A methionine on a strand of the target sits at the heart of this site, with a loop and a helix close by. The target is a YhbY family RNA-binding protein from Gammaproteobacteria, possibly just one domain of it, and the binder is a helical minibinder of 87 residues.

Target sequence: MDADSKKKLKARAHALKPVVMIGQAGLTDAVLAEIDIALNVHELIKVKIRAEKTERADIEQEVCAKTGAELVQMIGQIAIFYRMNPKAPAKPKVGRPRNLNKTKRTGPLKQRTINKRGKHSY

Starting binder: SPEALDRIEEKLRRLYRKFLRLVAKGEPLSVKEYFELKREFFEIWDEFEEEIKKGKPKDERKAERLYRLLEKVQEEMQAAVIEAGLQ

Predicted starting complex, target first:
Amino acid sequence: MDADSKKKLKARAHALKPVVMIGQAGLTDAVLAEIDIALNVHELIKVKIRAEKTERADIEQEVCAKTGAELVQMIGQIAIFYRMNPKAPAKPKVGRPRNLNKTKRTGPLKQRTINKRGKHSY
Amino acid sequence: SPEALDRIEEKLRRLYRKFLRLVAKGEPLSVKEYFELKREFFEIWDEFEEEIKKGKPKDERKAERLYRLLEKVQEEMQAAVIEAGLQ
């Protein structure tokens, strides 16, 4: 990417808010999937990388390698990635919405949410 | 302040209920609605970080607990992407 294109992307990115955070677990498959989808939707995204400086550089390089994104800028814990989506198609989803009952998710915040019990909220 | 942390926790719990309602709509999750929740989530997290920067909270255990709740909510939202997909 040439310097003029990067300058324009940096200007566009200035007002953006982070849409993905890479936390203590690092660059997991869940995070990679989130980044890939965010790039398809937005093309230009901010990612907050909550890691030490050396580890942040490694994570950034891995994101670029695995998603095909280009790094536009890194400032502190914020990395700005760009990946052109030549078409932003509404990709067909697969499956039907049912059986979102994943009993493995019992967080400490789940106190009285009846909808969680799954079978049905209504 | 302890009162600020309580307000931040209330916002986080309200967001978590919105997330559960999104999940209850079925698979795949709406991309637009998901990233709207993520933006709200990061605003709450930023508010927490700003509160911590003002000075040490009197109730360090409450601050630590809230930080762990923030991490848990993020992990659950990210896991939903893998399990349900986004569209």
């Amino acid at each position: 990417m040439d310097a003029d294109s990067k300058k324009k992307l940096k200007a566009r990115a200035h007002a953006l808010k982070p849409v993905v955070m890479i936390g203590q677990a690092g660059l997991t498959d869940a995070v990679l999937a989130e980044i890939d989808i965010a790039l398809n939707v937005h093309e230009l995204i901010k990612v907050k990388i909550r890691a030490e400086k050396t580890e942040r550089a490694d994570i950034e390089q891995e994101v670029c390698a695995k998603t095909g994104a280009e790094l536009v800028q890194m400032i502190g814990q914020i990395a700005i990635f760009y990946r052109m989506n030549p078409k932003a198609p509404a990709k067909p989803k697969v499956g039907r919405p049912r059986n979102l009952n994943k009993t493995k998710r019992t967080g400490p915040l789940k106190q009285r949410t009846i909808n969680k019990r799954g079978k049905h909220s209504y | 302040s302890p009162e600020a942390l309580d307000r931040i926790e209330e916002k986080l719990r309200r967001l978590y209920r919105k997330f559960l309602r999104l999940v209850a709509k079925g698979e795949p999750l709406s991309v637009k609605e998901y990233f709207e929740l993520k933006r709200e989530f990061f605003e709450i997290w930023d508010e927490f970080e700003e509160e911590i920067k003002k000075g040490k909270p009197k109730d360090e255990r409450k601050a630590e607990r809230l930080y762990r709740l923030l991490e848990k909510v993020q992990e659950e939202m990210q896991a939903a992407v893998i399990e349900a997909g986004l569209q």

All structures and outcomes here are computed predictions, and real binding may differ. At the start, the binder's helix 2 lies across that methionine, M21, and the target's P18, V19, E34, A38 and V41, and reaches its K48 and R50. Helix 3 and the loop after it meet the target's A30 and I37. Each step makes one substitution in the best design so far and is compared with that design.

## Step 1: E83A

Problem: Does E83A make the binder's predicted grip on the target better?

Solution: No, predicted binding stays about the same. Neither glutamate nor alanine at this helix 3 position makes steady contact with the target. The pose shifts, but the charge seems dispensable. E83 stays.

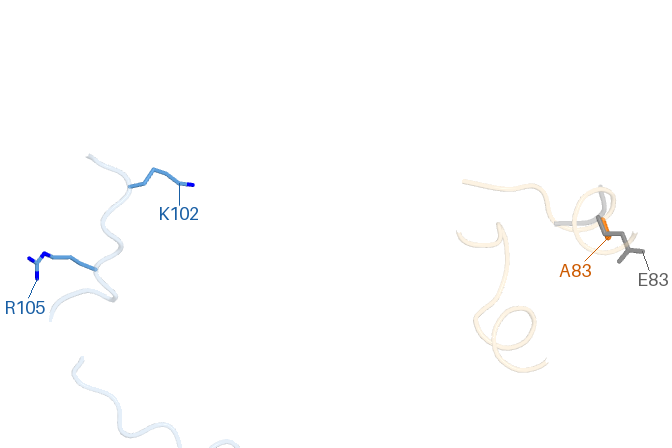
E83A near the target's K102 and R105, with the old side chain gray, the new one orange and target residues blue. Only one of the repeated predictions is pictured each time, with dashes for its possible hydrogen bonds; some don't hold up in repeat predictions, and the text doesn't count them.

## Step 2: F35L

Problem: Is this binder improved by F35L?

Solution: It appears not; predicted binding worsens. F35, on helix 2, rests against the target's V19 and A38, and the leucine variant has no reliable pose. Leucine is also hydrophobic, so the ring's size and flat shape probably matter. F35 stays.

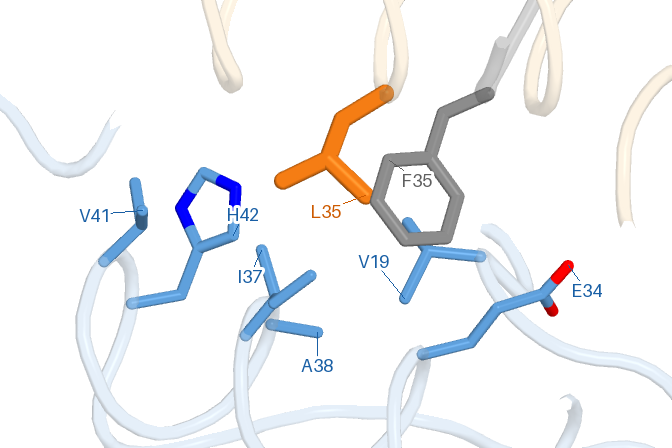
F35L with the target's V19, E34, I37 and A38.

## Step 3: R13F

Problem: Might the R13F variant be expected to bind the target more poorly?

Solution: No; binding should be similar. Neither side chain holds the target from this helix 1 position. The pose moves and the binder's F35 gains contact with the target's H42, to no clear benefit. R13 stays.

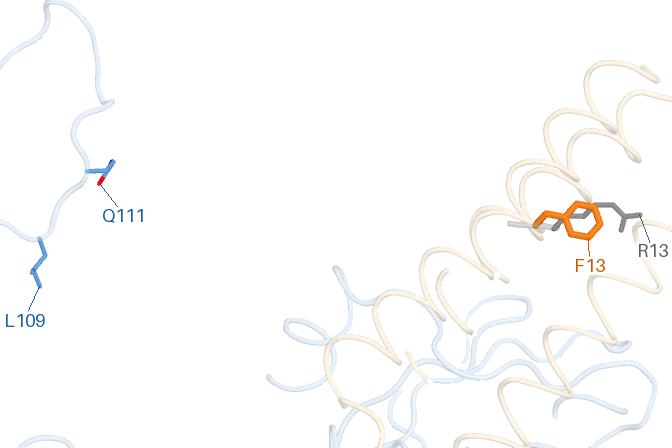
R13F near the target's L109 and Q111.

## Step 4: Y34K

Problem: Is the binder predicted to bind better with Y34K?

Solution: No, much worse. The binder's Y34, on helix 2, both lies against the target's E34 and hydrogen-bonds to it. With lysine, the model cannot place the binder with confidence. An opposite charge seems a poor substitute for a rigid ring that also donates a hydrogen bond. Y34 stays.

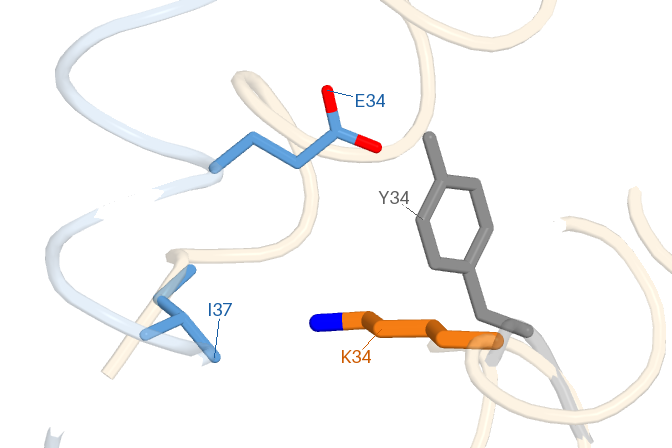
Y34K laid onto the earlier pose, with the target's E34 and I37.

## Step 5: F42Q

Problem: Does F42Q strengthen predicted binding?

Solution: No, it weakens it. The binder's F42, on helix 2, covers the target's P18 and M21, and the glutamine variant finds no dependable pose. A polar amide probably suits these nonpolar side chains poorly. F42 stays.

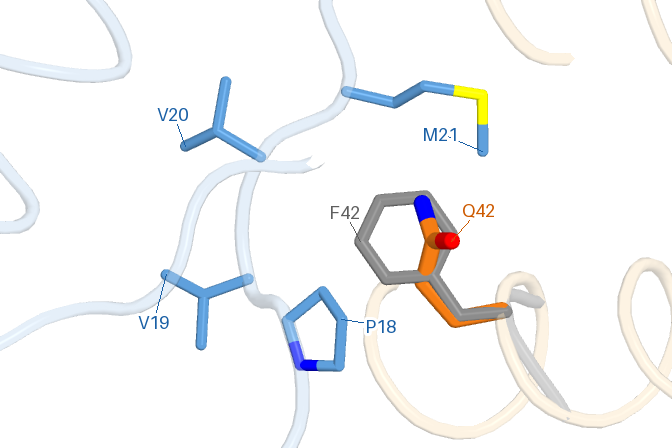
F42Q laid onto the earlier pose, with the target's P18, V19, V20 and M21.

## Step 6: Q78H

Problem: Is this binder improved by Q78H?

Solution: It appears not; modelled binding worsens. The binder's Q78, on helix 3, sits against the target's A30, and histidine leaves the pose uncertain. Its stiff ring may fit less readily than a flexible glutamine. Q78 stays.

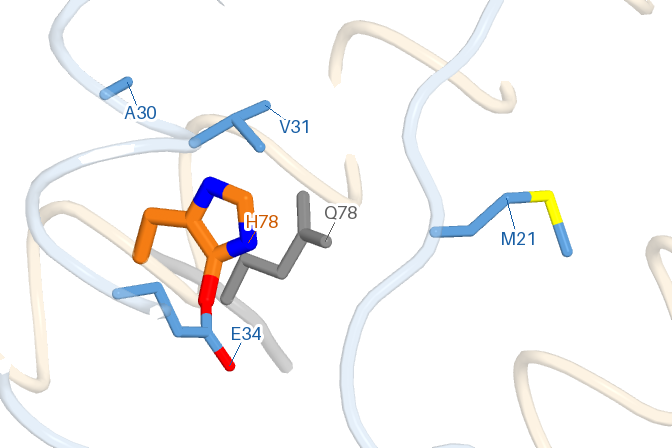
Q78H with the target's M21, A30, V31 and E34.

## Step 7: E27L

Problem: Might the E27L variant be expected to bind more poorly?

Solution: No; binding should be much the same. In this binder loop, neither glutamate nor leucine has a lasting target contact, although the pose shifts. The substitution is dropped.

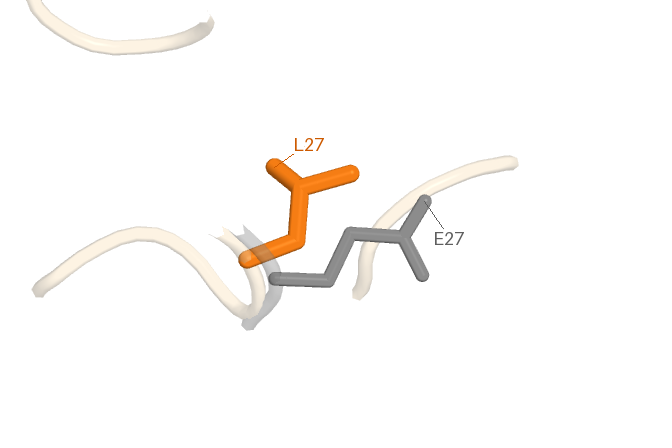
E27L with the old binder laid onto the new pose and no target residue close enough to draw.

## Step 8: E49R

Problem: Does the binder bind better with E49R in the model?

Solution: No, far worse. The binder's E49, on helix 2, forms salt bridges with the target's K48 and R50. The arginine variant has no trustworthy pose, plausibly because reversing the charge turns attraction into repulsion. E49 stays.

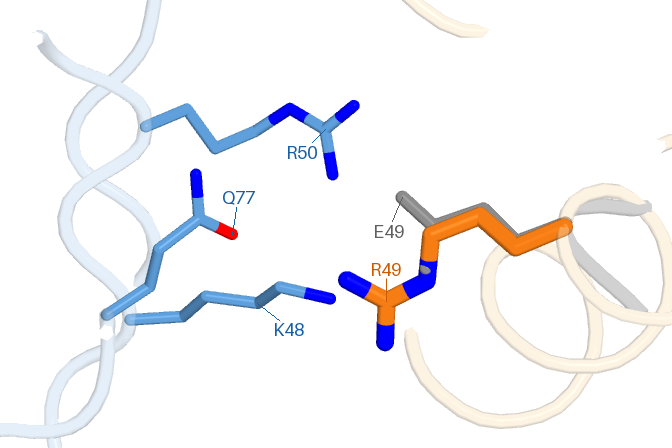
E49R laid onto the earlier pose, with the target's K48, R50 and Q77.

## Step 9: E27K

Problem: Does E27K make the binder hold the target better?

Solution: Yes, predicted binding goes up. Like glutamate, lysine makes no steady contact from this loop, but the pose shifts and the binder's V81 comes to rest on the target's E34. Losing the negative charge is unlikely to be the whole reason, since leucine made little difference. The gain seems indirect, and E27K is carried forward.

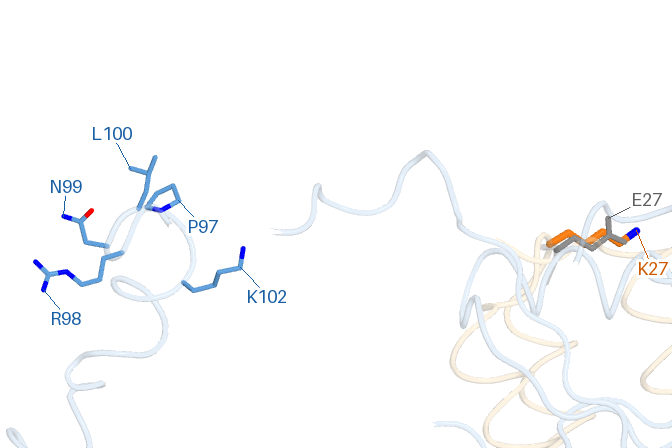
E27K near the target's P97, R98, N99, L100 and K102.

## Step 10: E33V

Problem: Is this binder improved by E33V?

Solution: It appears so, with a large predicted gain. The binder's position 33, on helix 2 beside Y34, has no steady target contact before or after. The pose shifts, but the contacts do not explain the result. E33V joins E27K in the best design so far.

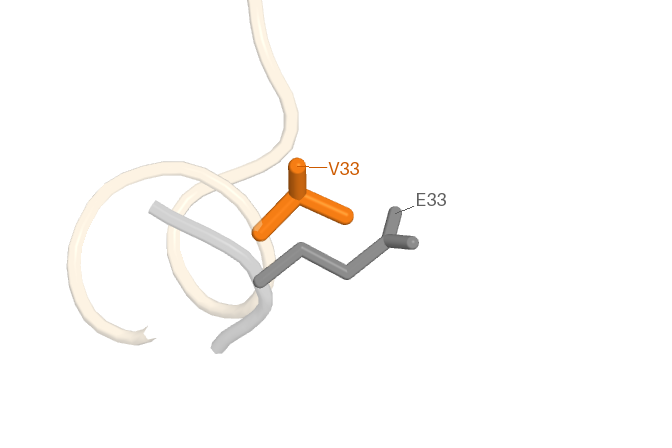
E33V, with no target residue close enough to draw.

## Step 11: L86H

Problem: Might the L86H variant be expected to bind more poorly?

Solution: Yes, much poorer binding is expected. L86, in the binder's closing loop, leans on the target's I37, and histidine loses that contact. This hydrophobic pairing may pin down the end of the binder. L86 stays.

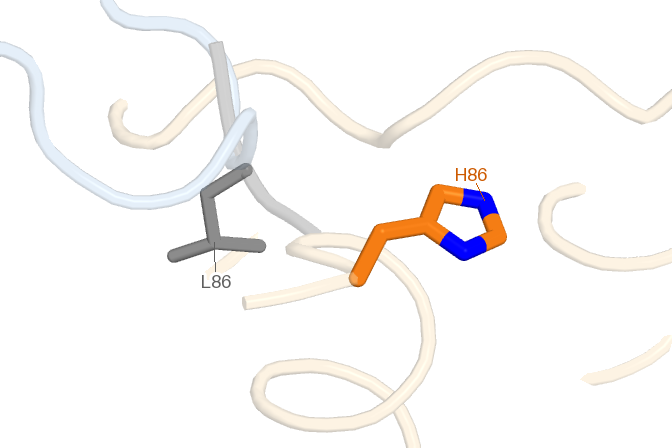
L86H with the old binder laid onto the new pose and no target residue close enough to draw.

## Step 12: F42Y

Problem: Is the binder predicted to bind better with F42Y?

Solution: No, far worse. The binder's F42 now spans the target's P18, V19, V20 and M21. Tyrosine gains a hydrogen bond to the M21 backbone but gives up P18. As the pose shifts, the binder's F35 leaves the target's E34, and its I82 leaves the target's D29. Accommodating the hydroxyl seems to cost more than the new bond repays. F42 stays.

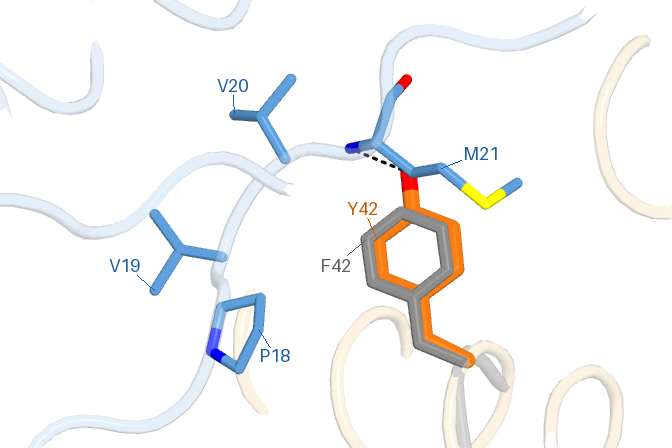
F42Y with the old binder laid onto the new pose, beside the target's P18, V19, V20 and M21.

## Step 13: F42P

Problem: Does F42P raise the binder's computed affinity?

Solution: No, it falls sharply. Proline keeps only P18 of the target stretch that phenylalanine covers. In the shifted pose, the binder's F41, D46 and E49 gain contacts with the target's M21, K48 and R50, respectively. However, its Y34 no longer lies against the target's E34, and its Y67 and Q78 lose hydrogen bonds to R50 and the M21 backbone. Proline is probably too short here and may distort helix 2. F42 stays.

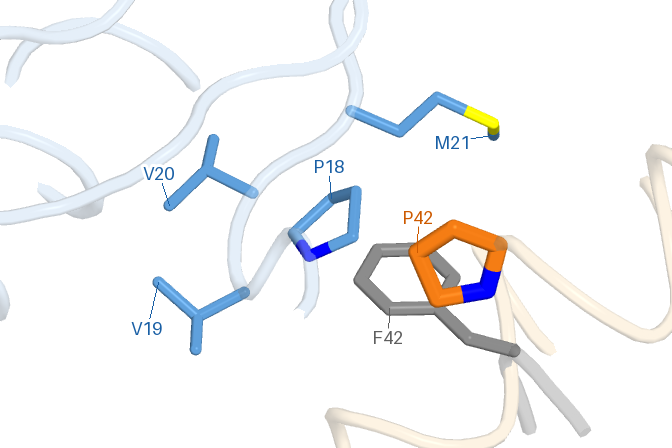
F42P with the target's P18, V19, V20 and M21.

## Step 14: F35W

Problem: Is this binder improved by F35W?

Solution: It appears not; predicted binding worsens greatly. The binder's F35 now nestles against the target's E34 and A38, while tryptophan yields no convincing pose. Since the smaller leucine also loses ground, this space seems closely matched to phenylalanine. F35 stays.

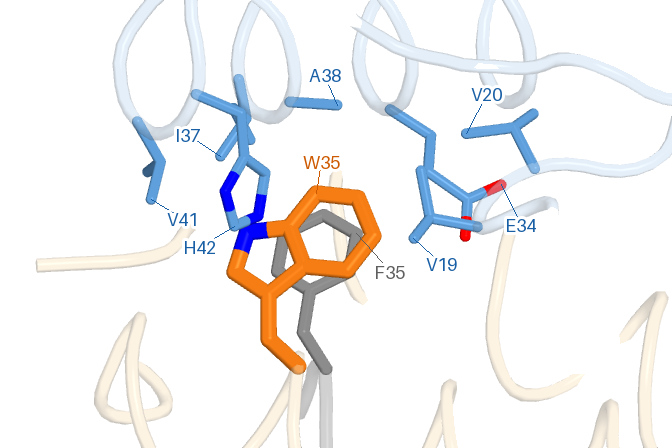
F35W with the target's V19, E34, I37, A38 and V41.

## Step 15: E75P

Problem: Might the E75P variant be expected to bind more poorly?

Solution: Yes, far poorer binding is expected. Neither residue steadily touches the target, but proline lacks the backbone NH that a helix needs and may bend helix 3. The pose shifts, and the binder's V31 gains the target's V41. Meanwhile, its F35 loses the target's E34, Q78 loses its hydrogen bond to the M21 backbone, and V81 loses A33. E75 stays.

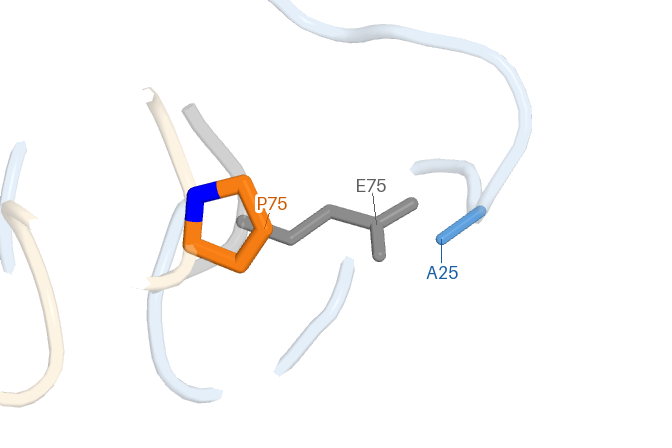
E75P near the target's A25.

## Step 16: K38S

Problem: Does the binder bind better with K38S in the model?

Solution: Yes, better. The binder's K38, on helix 2, forms a salt bridge with the target's E34. Serine trades this for a hydrogen bond to the backbone of the target's V19. A short side chain bonded to backbone may hold the helix more precisely than a long, mobile lysine. K38S is carried forward.

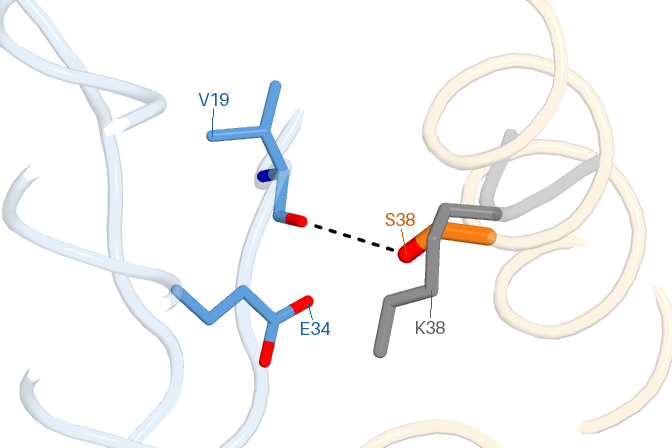
K38S with the target's V19 and E34.

## Step 17: F42I

Problem: Does F42I improve predicted binding?

Solution: Yes, it goes up. Isoleucine keeps the target's P18, V19, V20 and M21, giving up phenylalanine's contact with K48. The binder's D46 gains a salt bridge to K48, and its F41 settles onto M21 as its Q74 stops packing there. Unlike glutamine, tyrosine or proline, isoleucine is both fully nonpolar and sizeable, and it may leave its neighbours more room than phenylalanine. F42I is kept.

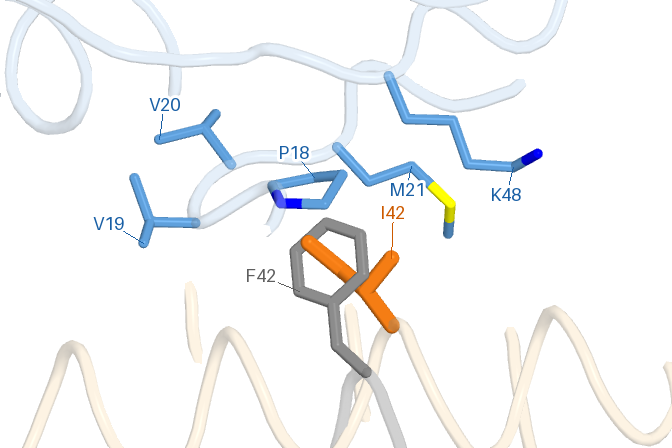
F42I with the target's P18, V19, V20, M21 and K48.

## What this target wants

The best design overall carries E27K, E33V, K38S and F42I. It is predicted to bind far better than the starting binder, with a confidently modelled interface.

Final binder: SPEALDRIEEKLRRLYRKFLRLVAKGKPLSVKVYFELSREFIEIWDEFEEEIKKGKPKDERKAERLYRLLEKVQEEMQAAVIEAGLQ

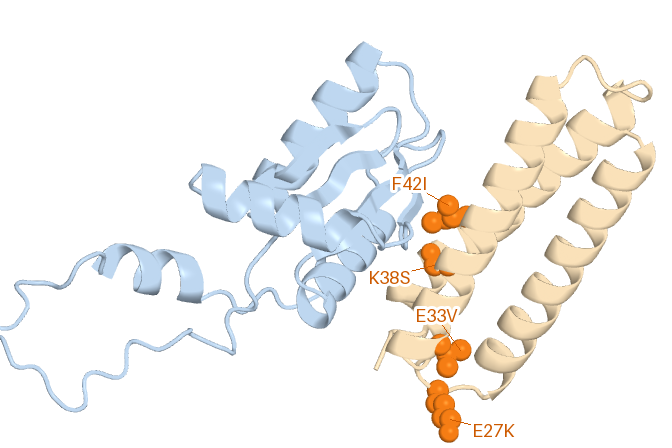
The whole final complex, with the target pale blue, the binder pale orange and the side chains that differ from the start as orange spheres.

The predictions favor nonpolar cover over the target's stretch from P18 to M21, supplied by isoleucine at binder position 42, with F41 and W45 also on M21. Along the target's helix, they favor the binder's Y34 on E34, a phenylalanine at 35 against E34, I37 and A38, and a hydrophobic L86 on I37.

Among polar contacts, they favor serine at binder position 38, bonded to the target's V19 backbone, and glutamine at 78, bonded to the target's M21 backbone and E34. The target's basic residues suit acidic partners: the binder's D46 and E49 pair with K48, E43 with K17, and E71 with R50, though only E49 is tested here. Away from direct contact, the binder's K27 and V33 help for reasons that remain unclear.

The predictions disfavor polar groups at binder position 42, leucine or tryptophan at 35, positive charge at 34 or 49, histidine at 78 or 86, and proline within the helices that face the target.